# Reading a nanobody interface on an EGF-like domain protein, one edit at a time

The target is an EGF-like domain-containing protein from Bacteroidota, and the chain used here may be only one domain of it. The binder is a nanobody, a single antibody domain that reaches its target mostly through three loops, CDR1, CDR2 and CDR3. Everything below, structures and outcomes alike, was computed; nothing was measured in a lab.

Target sequence: MSLSMALLMGMIACQRPAERACNPPCRYDAPCIDGACQCPLPFEGTSCESDARDRFTGTWEGRRRCGGIRSGLRYTIWRHDSLLLFMNIAGSFYGSAEETLQIRLLDPYQIQIPPQILRDTPLYVSGYGEQRRDSLILRLQVQGGANRIDTCYWDLKKR

Starting nanobody: QVQLVESGGGLVQAGGSLRLSCAVSGRTFSILLVGWFRQAPGKEREFVATILWKGGSTLYADSVKGRFTISRDTAKNMVFLQMNSLKIEDTALYYCAVLTDSSPRIVTEAEYYAYWGQGTQVTVSS

Predicted complex (target, then binder):
Amino acid sequence: MSLSMALLMGMIACQRPAERACNPPCRYDAPCIDGACQCPLPFEGTSCESDARDRFTGTWEGRRRCGGIRSGLRYTIWRHDSLLLFMNIAGSFYGSAEETLQIRLLDPYQIQIPPQILRDTPLYVSGYGEQRRDSLILRLQVQGGANRIDTCYWDLKKR
Amino acid sequence: QVQLVESGGGLVQAGGSLRLSCAVSGRTFSILLVGWFRQAPGKEREFVATILWKGGSTLYADSVKGRFTISRDTAKNMVFLQMNSLKIEDTALYYCAVLTDSSPRIVTEAEYYAYWGQGTQVTVSS
């Protein structure tokens, strides 16, 4: 094999195969790697056409356990007006007062309730939630003075 | 409308202690809470601790829990950060900041704090 043929074969062997295109094209400028869109949160789906927050939005009803159990509690979740990773949840989180909390999407199935303050009772509240099958499971810690911490649990079904 | 002045920073050996002070002045009626944040070079501003102005309930970042203690003296309009068992990773510019009644109530997000001090440097050496 001559030097020219060896160089030509080396140049051919060094050619990279064409990467598979994404069809339809990825939305939101998501990278396309070997035919798969790398969707940034909250977007998901083959072309990033879906929003993982929609798994959480709507009306939810179920039970809260903070020592005792209360049933028939209703919560409404909706997208934040401008922050793509945030949603709002309205309902009763501690005691009977209605509150609206901001929640943050961590991955397609998990949310954070970032540490924040209840309006009518100045307590810190924080926690996490997970969408499992047909349920939304929340676990919140409520912290007041003297370092008292209560842990409350929700098991909610979408309505 | 609210002014904040930090003091008490300095150079300290690992394992040592420092006490930071934050003097709060101006229209203090609107204060919901005062927080401490820190910023190491090349990093974003990080939540450290916060204290409710009324009631005095506290919240700490996990990285400082058990080592740092936030307190306040509302009669003197002062907030303090007692920092014990200091680590090299605690080296940063420390800011106090005010969250007001009109702010969004997520206490760990620096962008929601309306008023800030100039910062005081804490440097922890080995």

Residue numbers simply count along each chain, so the nanobody's do not follow an antibody numbering scheme.

## How the starting design sits

The modelled site on the target is a mostly greasy patch with polar edges. Ile117, Leu123 and Tyr124 lie on strands, and Pro114, Pro115 and Pro122 on loops beside them. Around these sit Gln102, Gln116, Gln143 and Asn147, two glycines (Gly144 and Gly145), and the positively charged Arg119.

All three binder loops take part. From CDR1, Leu32 and Leu33 cover the target's Ile117. From CDR2, Leu52, Ser57 and Leu59 gather around the target's Tyr124, while the backbone of Thr58 hydrogen-bonds to Gln143. From CDR3, Arg105 and Val107 pair backbone to backbone with the target's Ile117 and Pro115, Ile106 reaches Gln102, Pro114 and Gln116, and Thr108 rests on Pro115.

## The CDR3 strand and the edge of CDR2

The first variant carried V107L, in CDR3. It is predicted to be severely damaging compared with the starting design, which stayed the best design so far. Val107 had touched the target's Pro115, Ile117 and Tyr124 while its backbone paired with Pro115. With Leu107 the model gave no pose firm enough to read contacts from. Leucine is larger than valine, so crowding is a plausible cause.

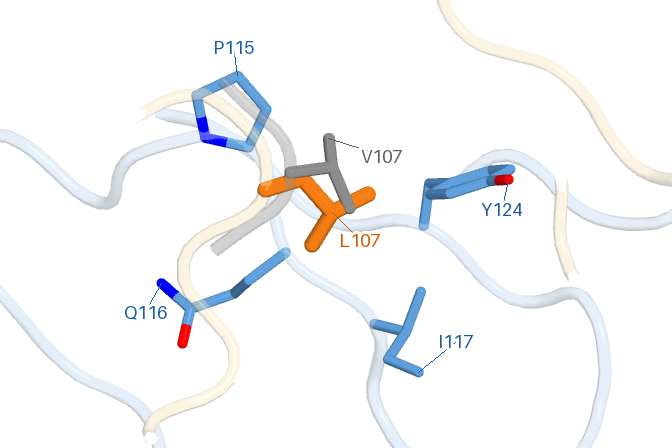
Close-up of V107L, with the old side chain in gray, the new one in orange and the target's Pro115, Gln116, Ile117 and Tyr124 in blue. These views use one predicted model apiece and draw its polar contacts as dashes; the discussion ignores those that don't recur across predictions.

The next variant, S57E, changed a CDR2 residue and came out level with the best design so far, so it was not carried forward. Ser57 had used its side chain to hydrogen-bond to the backbone of the target's Gly145. Glu57 lost that bond but kept its own backbone hydrogen bond to Tyr124 and its contact with that ring. The retained contacts may be what matters most here.

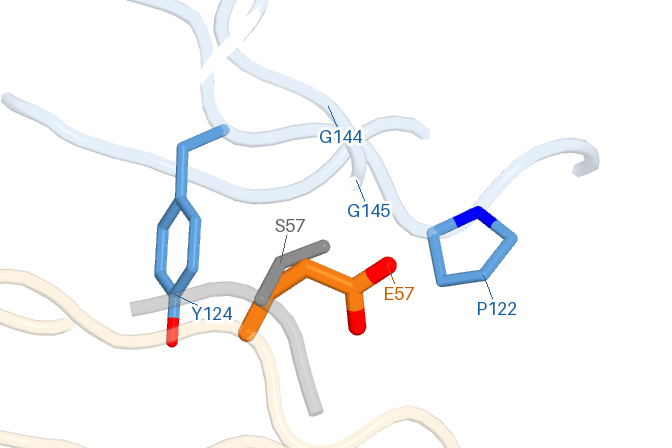
Close-up of S57E, with the target's Pro122, Tyr124, Gly144 and Gly145.

V107W returned to the middle of CDR3, and the calculation strongly disfavored it; the starting design remained in place. Once more the valine's contacts with Pro115, Ile117 and Tyr124 gave way to a pose too uncertain to interpret. Tryptophan is far bulkier than valine, which fits the idea that space is short at this position.

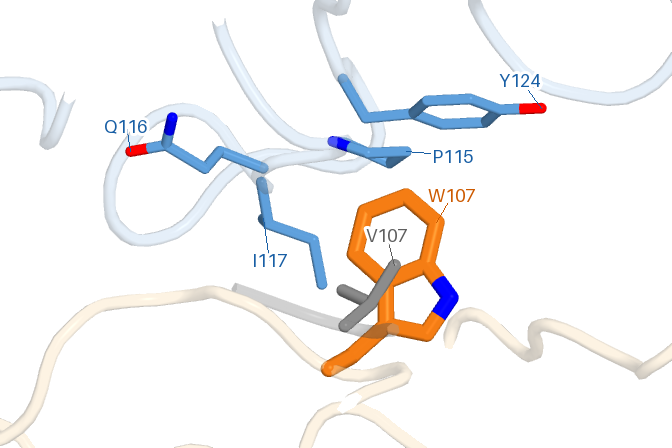
Close-up of V107W, with the target's Pro115, Gln116, Ile117 and Tyr124.

L59M, at the far end of CDR2, is predicted to be tolerated, with no real change in rank, and it was not kept. Leu59 had touched both Pro115 and Tyr124 of the target; Met59 held on to Tyr124 alone. Both side chains are hydrophobic and similar in size, which probably explains the small effect.

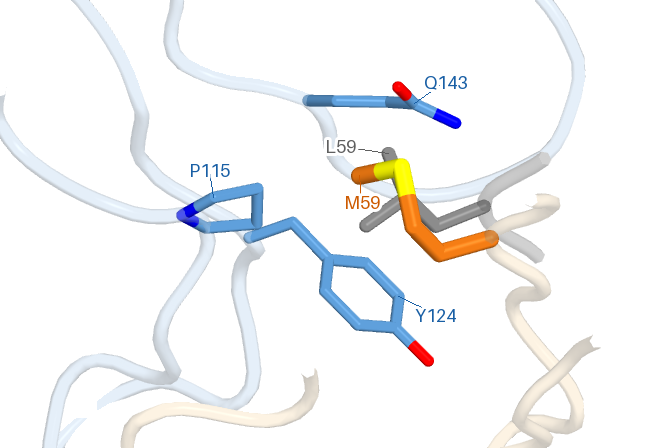
Close-up of L59M, with the target's Pro115, Tyr124 and Gln143.

V107I is a gentler change, adding a single carbon to the valine. This variant was still inferior by the score, though not as drastically as the leucine and tryptophan versions, and the starting design stood. Its pose was also too unsure to compare contacts. Even a small increase in size seems unwelcome here.

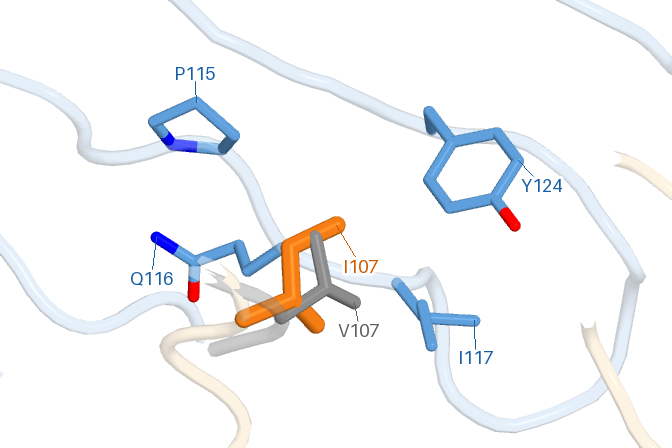
Close-up of V107I, with the target's Pro115, Gln116, Ile117 and Tyr124.

## CDR1 and the neighboring start of CDR2

L32I, in CDR1, is expected to enhance affinity, and it became the best design so far. The new side chain itself does not show why: Leu32 had rested on the target's Ile117, whereas Ile32 only grazed it. The visible gains were in CDR2, where the backbone of Thr50 now hydrogen-bonded to Tyr124 and the side chain of Ser57 to Gln143 and Asn147. Leu52 lost its contact with Pro122. The added hydrogen bonds may account for the improvement.

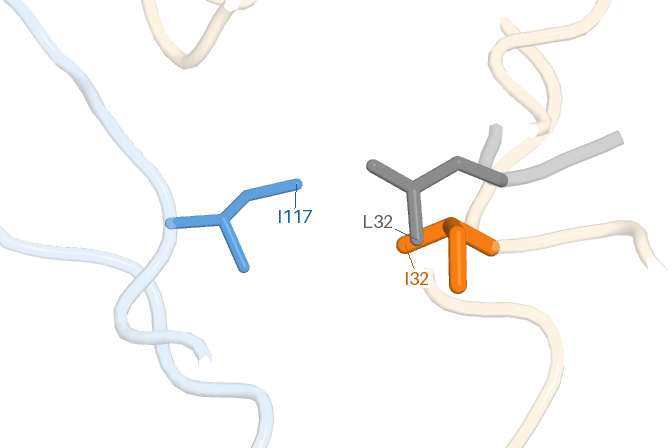
Close-up of L32I, with the target's Ile117.

With L32I in place, V107I was tried again. It is predicted to weaken binding relative to the new best design, so it was dropped. This time the pose could be read: Ile107 kept the backbone pairing with Pro115 and touched Pro115, Gln116 and Tyr124, but no longer Ile117. Elsewhere, Leu52 lost its backbone hydrogen bond to Tyr124, and Ser57 lost side-chain bonds to Gln143 and to the backbone of Gly144. The larger side chain may fit only at the expense of these neighbors.

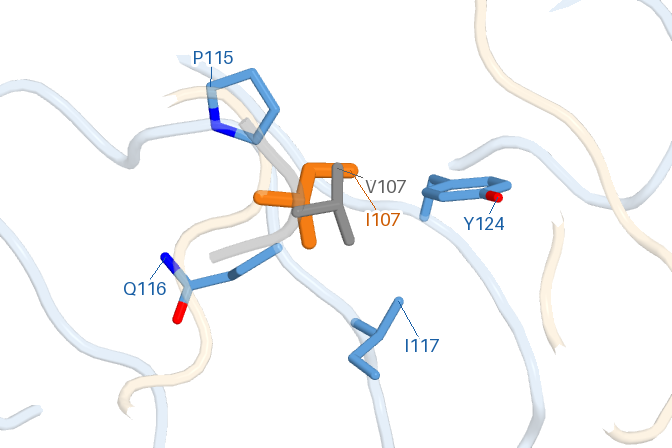
Close-up of V107I, with the target's Pro115, Gln116, Ile117 and Tyr124.

T50Y, at the start of CDR2, is expected to reduce affinity sharply, and the L32I design was retained. Thr50 had hydrogen-bonded to the target's Tyr124 through both its backbone and its side chain. With Tyr50 no dependable pose emerged. Tyrosine also has a hydroxyl, so its much greater size is the likelier problem.

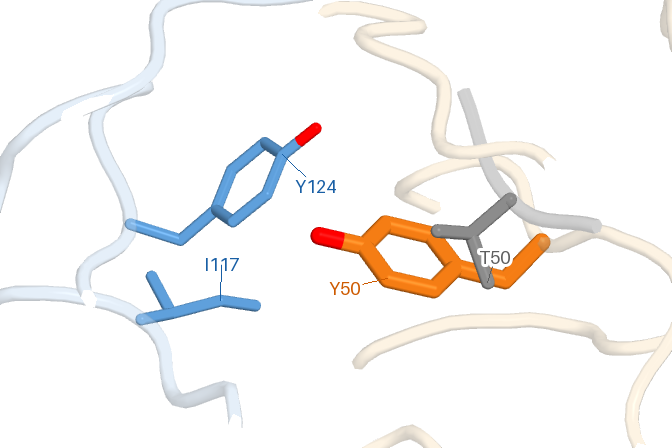
Close-up of T50Y, with the target's Ile117 and Tyr124.

L33A, back in CDR1, is predicted to be damaging and was not carried forward. Leu33 had covered the target's Ile117; Ala33 made no steady contact, and the whole pose shifted. Some contacts appeared, including a Ser57 side-chain bond to the backbone of Pro122, but the backbone hydrogen bonds from Thr50 and Leu52 to Tyr124 disappeared. The loss of hydrophobic surface over Ile117 probably contributed.

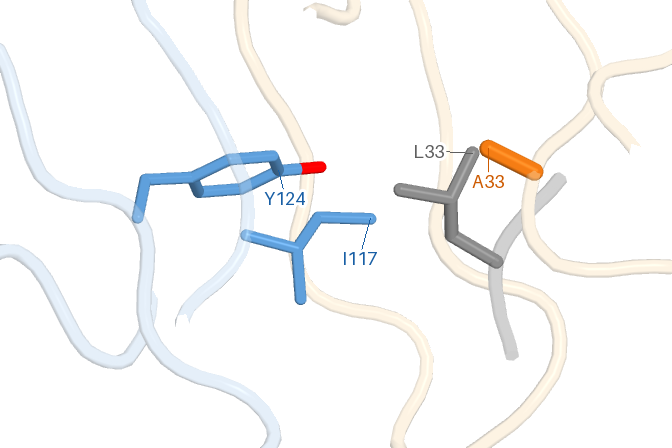
Close-up of L33A, with the target's Ile117 and Tyr124.

## The center of CDR2

L52Y was inferior by the score, leaving the L32I design as the best so far. Leu52 had lain against the target's Tyr124 and bonded to it through its backbone. Tyr52 kept the backbone bond, but its side chain moved over to Thr121 and Pro122. Thr50 lost its backbone bond to Tyr124, and Ser57 its bonds to Gln143 and Asn147. A large aromatic ring may be harder to fit here without disturbing those neighbors.

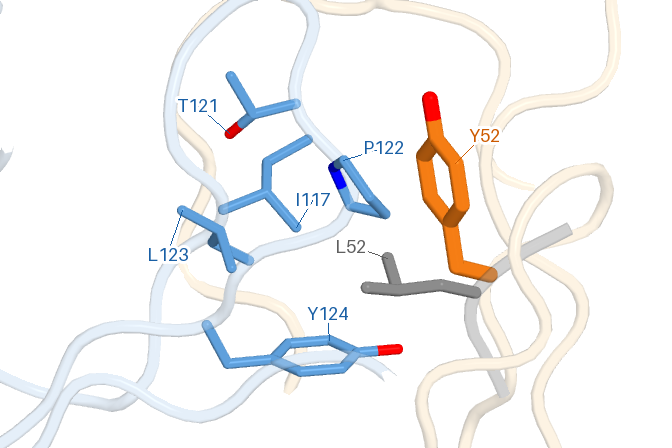
Close-up of L52Y, with the target's Ile117, Thr121, Pro122, Leu123 and Tyr124.

L52I, at the same position, is predicted to strengthen binding, and it joined L32I in the best design so far. Ile52 touched Ile117, Pro122, Leu123 and Tyr124 of the target, a broader set than leucine had reached. There were costs: the backbone bond to Tyr124 went, as did Ser57's bonds to Gln143 and Asn147. The wider hydrophobic contact may outweigh them.

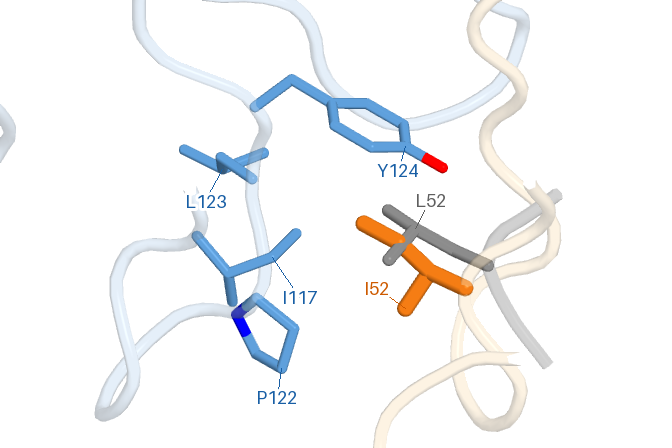
Close-up of L52I, with the target's Ile117, Pro122, Leu123 and Tyr124.

S57N made next to no difference in the calculation, and the L32I/L52I design stayed as it was. Ser57 had been bonding through its side chain to the backbones of the target's Gly144 and Gly145. Asn57 lost those bonds, yet kept its backbone bond to Tyr124 and its contact with the ring. As with the glutamate variant, that shared remainder may be enough to hold the rank steady.

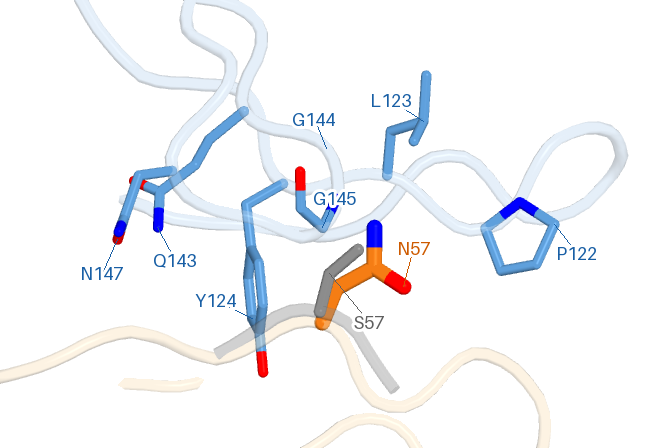
Close-up of S57N, with the target's Pro122, Leu123, Tyr124, Gln143, Gly144, Gly145 and Asn147.

## CDR3 on either side of Val107

I106A is predicted to be highly damaging, and it was set aside. Ile106 had reached the target's Gln102, Pro114 and Gln116. After the change to alanine, the model no longer settled on a trustworthy pose. Alanine offers much less hydrophobic surface, so the loss of an anchor is a reasonable inference.

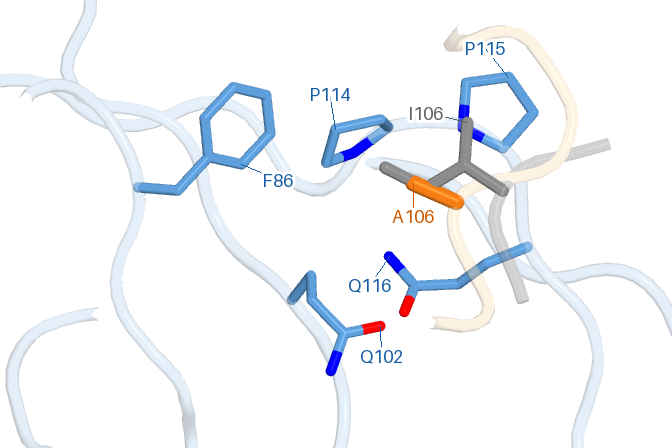
Close-up of I106A, with the target's Phe86, Gln102, Pro114, Pro115 and Gln116.

T108M, two positions along, is disfavored by the calculation, so the L32I/L52I design held its place. The edited residue hardly explains this, since threonine and methionine both rested on the target's Pro115. The changes lay in CDR2, where Thr50 lost both its hydrogen bonds to Tyr124 and Thr58 lost its backbone bond to Gln143. Those losses may be the cost, despite new contacts elsewhere.

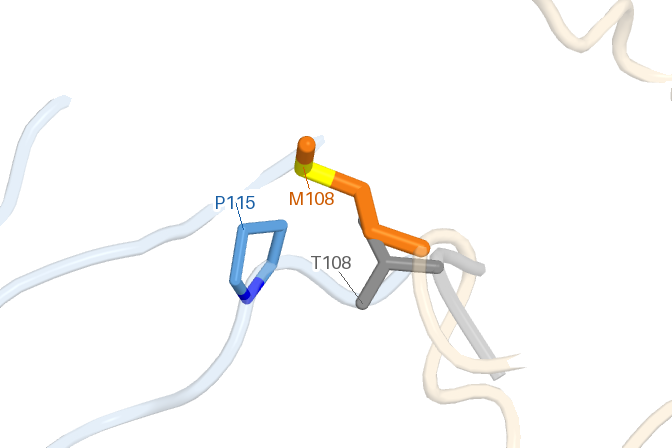
Close-up of T108M, with the target's Pro115.

R105S is predicted to be advantageous, and it was added to the best design so far. Arg105 had paired through its backbone with the target's Ile117, but its side chain lay against Arg119, which carries the same positive charge. Ser105 made only light contact with Pro115, Gln116 and Ile117. Nearby, Pro104 now touched Gln102, and Tyr112 hydrogen-bonded to it. Relief from the repulsion between like charges is a likely reason for the gain.

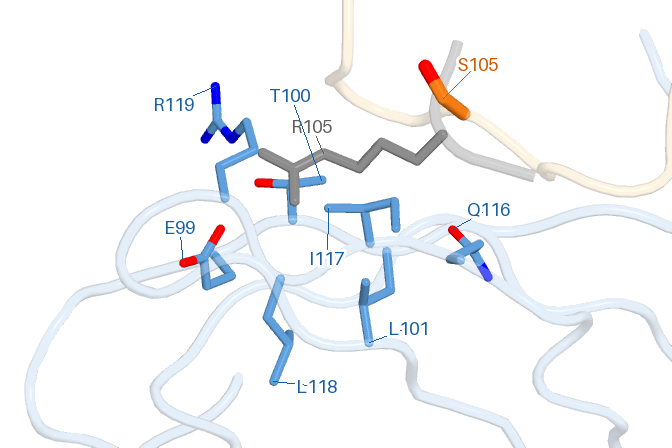
Close-up of R105S, with the target's Glu99, Thr100, Leu101, Gln116, Ile117, Leu118 and Arg119.

## The turn of CDR2

G55H is favored by the calculation over the L32I/L52I/R105S design, and it was kept. Gly55 had made no steady contact with the target. His55 hydrogen-bonded through its side chain to the backbone of Pro122 and lay against Gly144 and Gly145. Lys54 also came to rest on Pro122, and Ser57 regained a bond to Gln143. Glycine has no side chain to offer, so histidine probably helps by filling an unused spot with a polar ring.

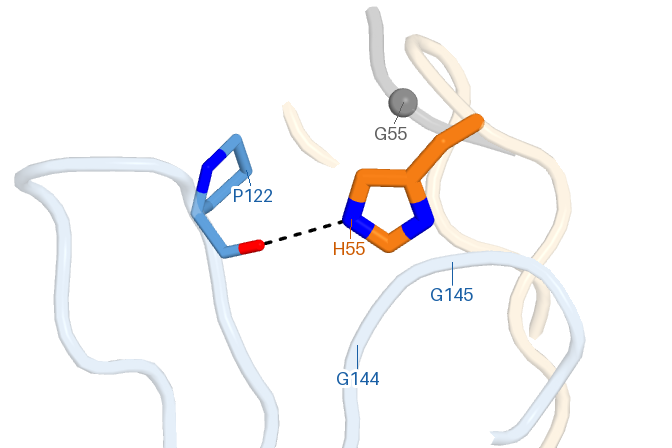
Close-up of G55H, with the target's Pro122, Gly144 and Gly145.

## The final design

The overall best was this last variant, L32I/L52I/G55H/R105S. It ranked far above the starting design, and its interface was modelled with confidence, though whether it binds in reality is unknown.

Final nanobody: QVQLVESGGGLVQAGGSLRLSCAVSGRTFSIILVGWFRQAPGKEREFVATIIWKHGSTLYADSVKGRFTISRDTAKNMVFLQMNSLKIEDTALYYCAVLTDSSPSIVTEAEYYAYWGQGTQVTVSS

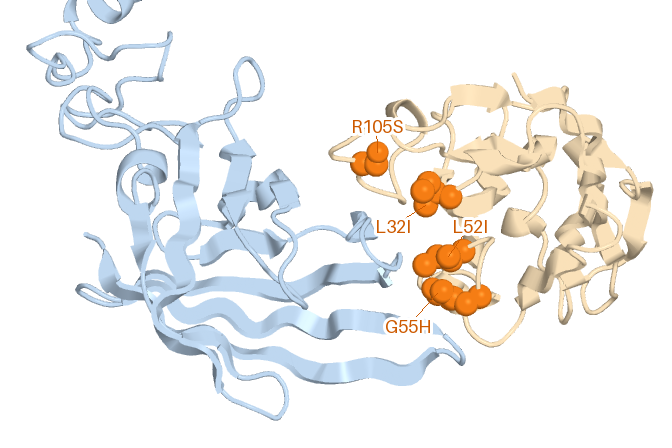
The whole final complex, with the target in pale blue, the binder in pale orange and the side chains that differ from the start as orange spheres.

## What this target wants from a binder

The predictions favor a hydrophobic core laid over the target's Ile117 and Tyr124, with compact side chains where space seems short. At binder position 107, valine outranked leucine, isoleucine and tryptophan, so added bulk there is best avoided. Position 106 favors isoleucine over alanine, and position 33 leucine over alanine: both seem to need real hydrophobic surface. Position 52 favors isoleucine, then leucine, with tyrosine behind. Position 59 accepts leucine or methionine.

Around that core, hydrogen bonds to Tyr124 and to the target's polar edge appear useful. Threonine is favored over tyrosine at position 50, and over methionine at position 108, although the contacts at 108 itself do not show why. Position 57 is forgiving: serine, glutamate and asparagine ranked about alike. Position 55 favors histidine over glycine, which puts a polar ring beside Pro122 and the two glycines.

Near Arg119, the predictions favor small, uncharged serine over arginine at position 105, so positive charge there is a risk. Isoleucine is favored over leucine at position 32, but for reasons that seem to lie in neighboring contacts. Most of these preferences were seen in only one version of the design, and could shift in another.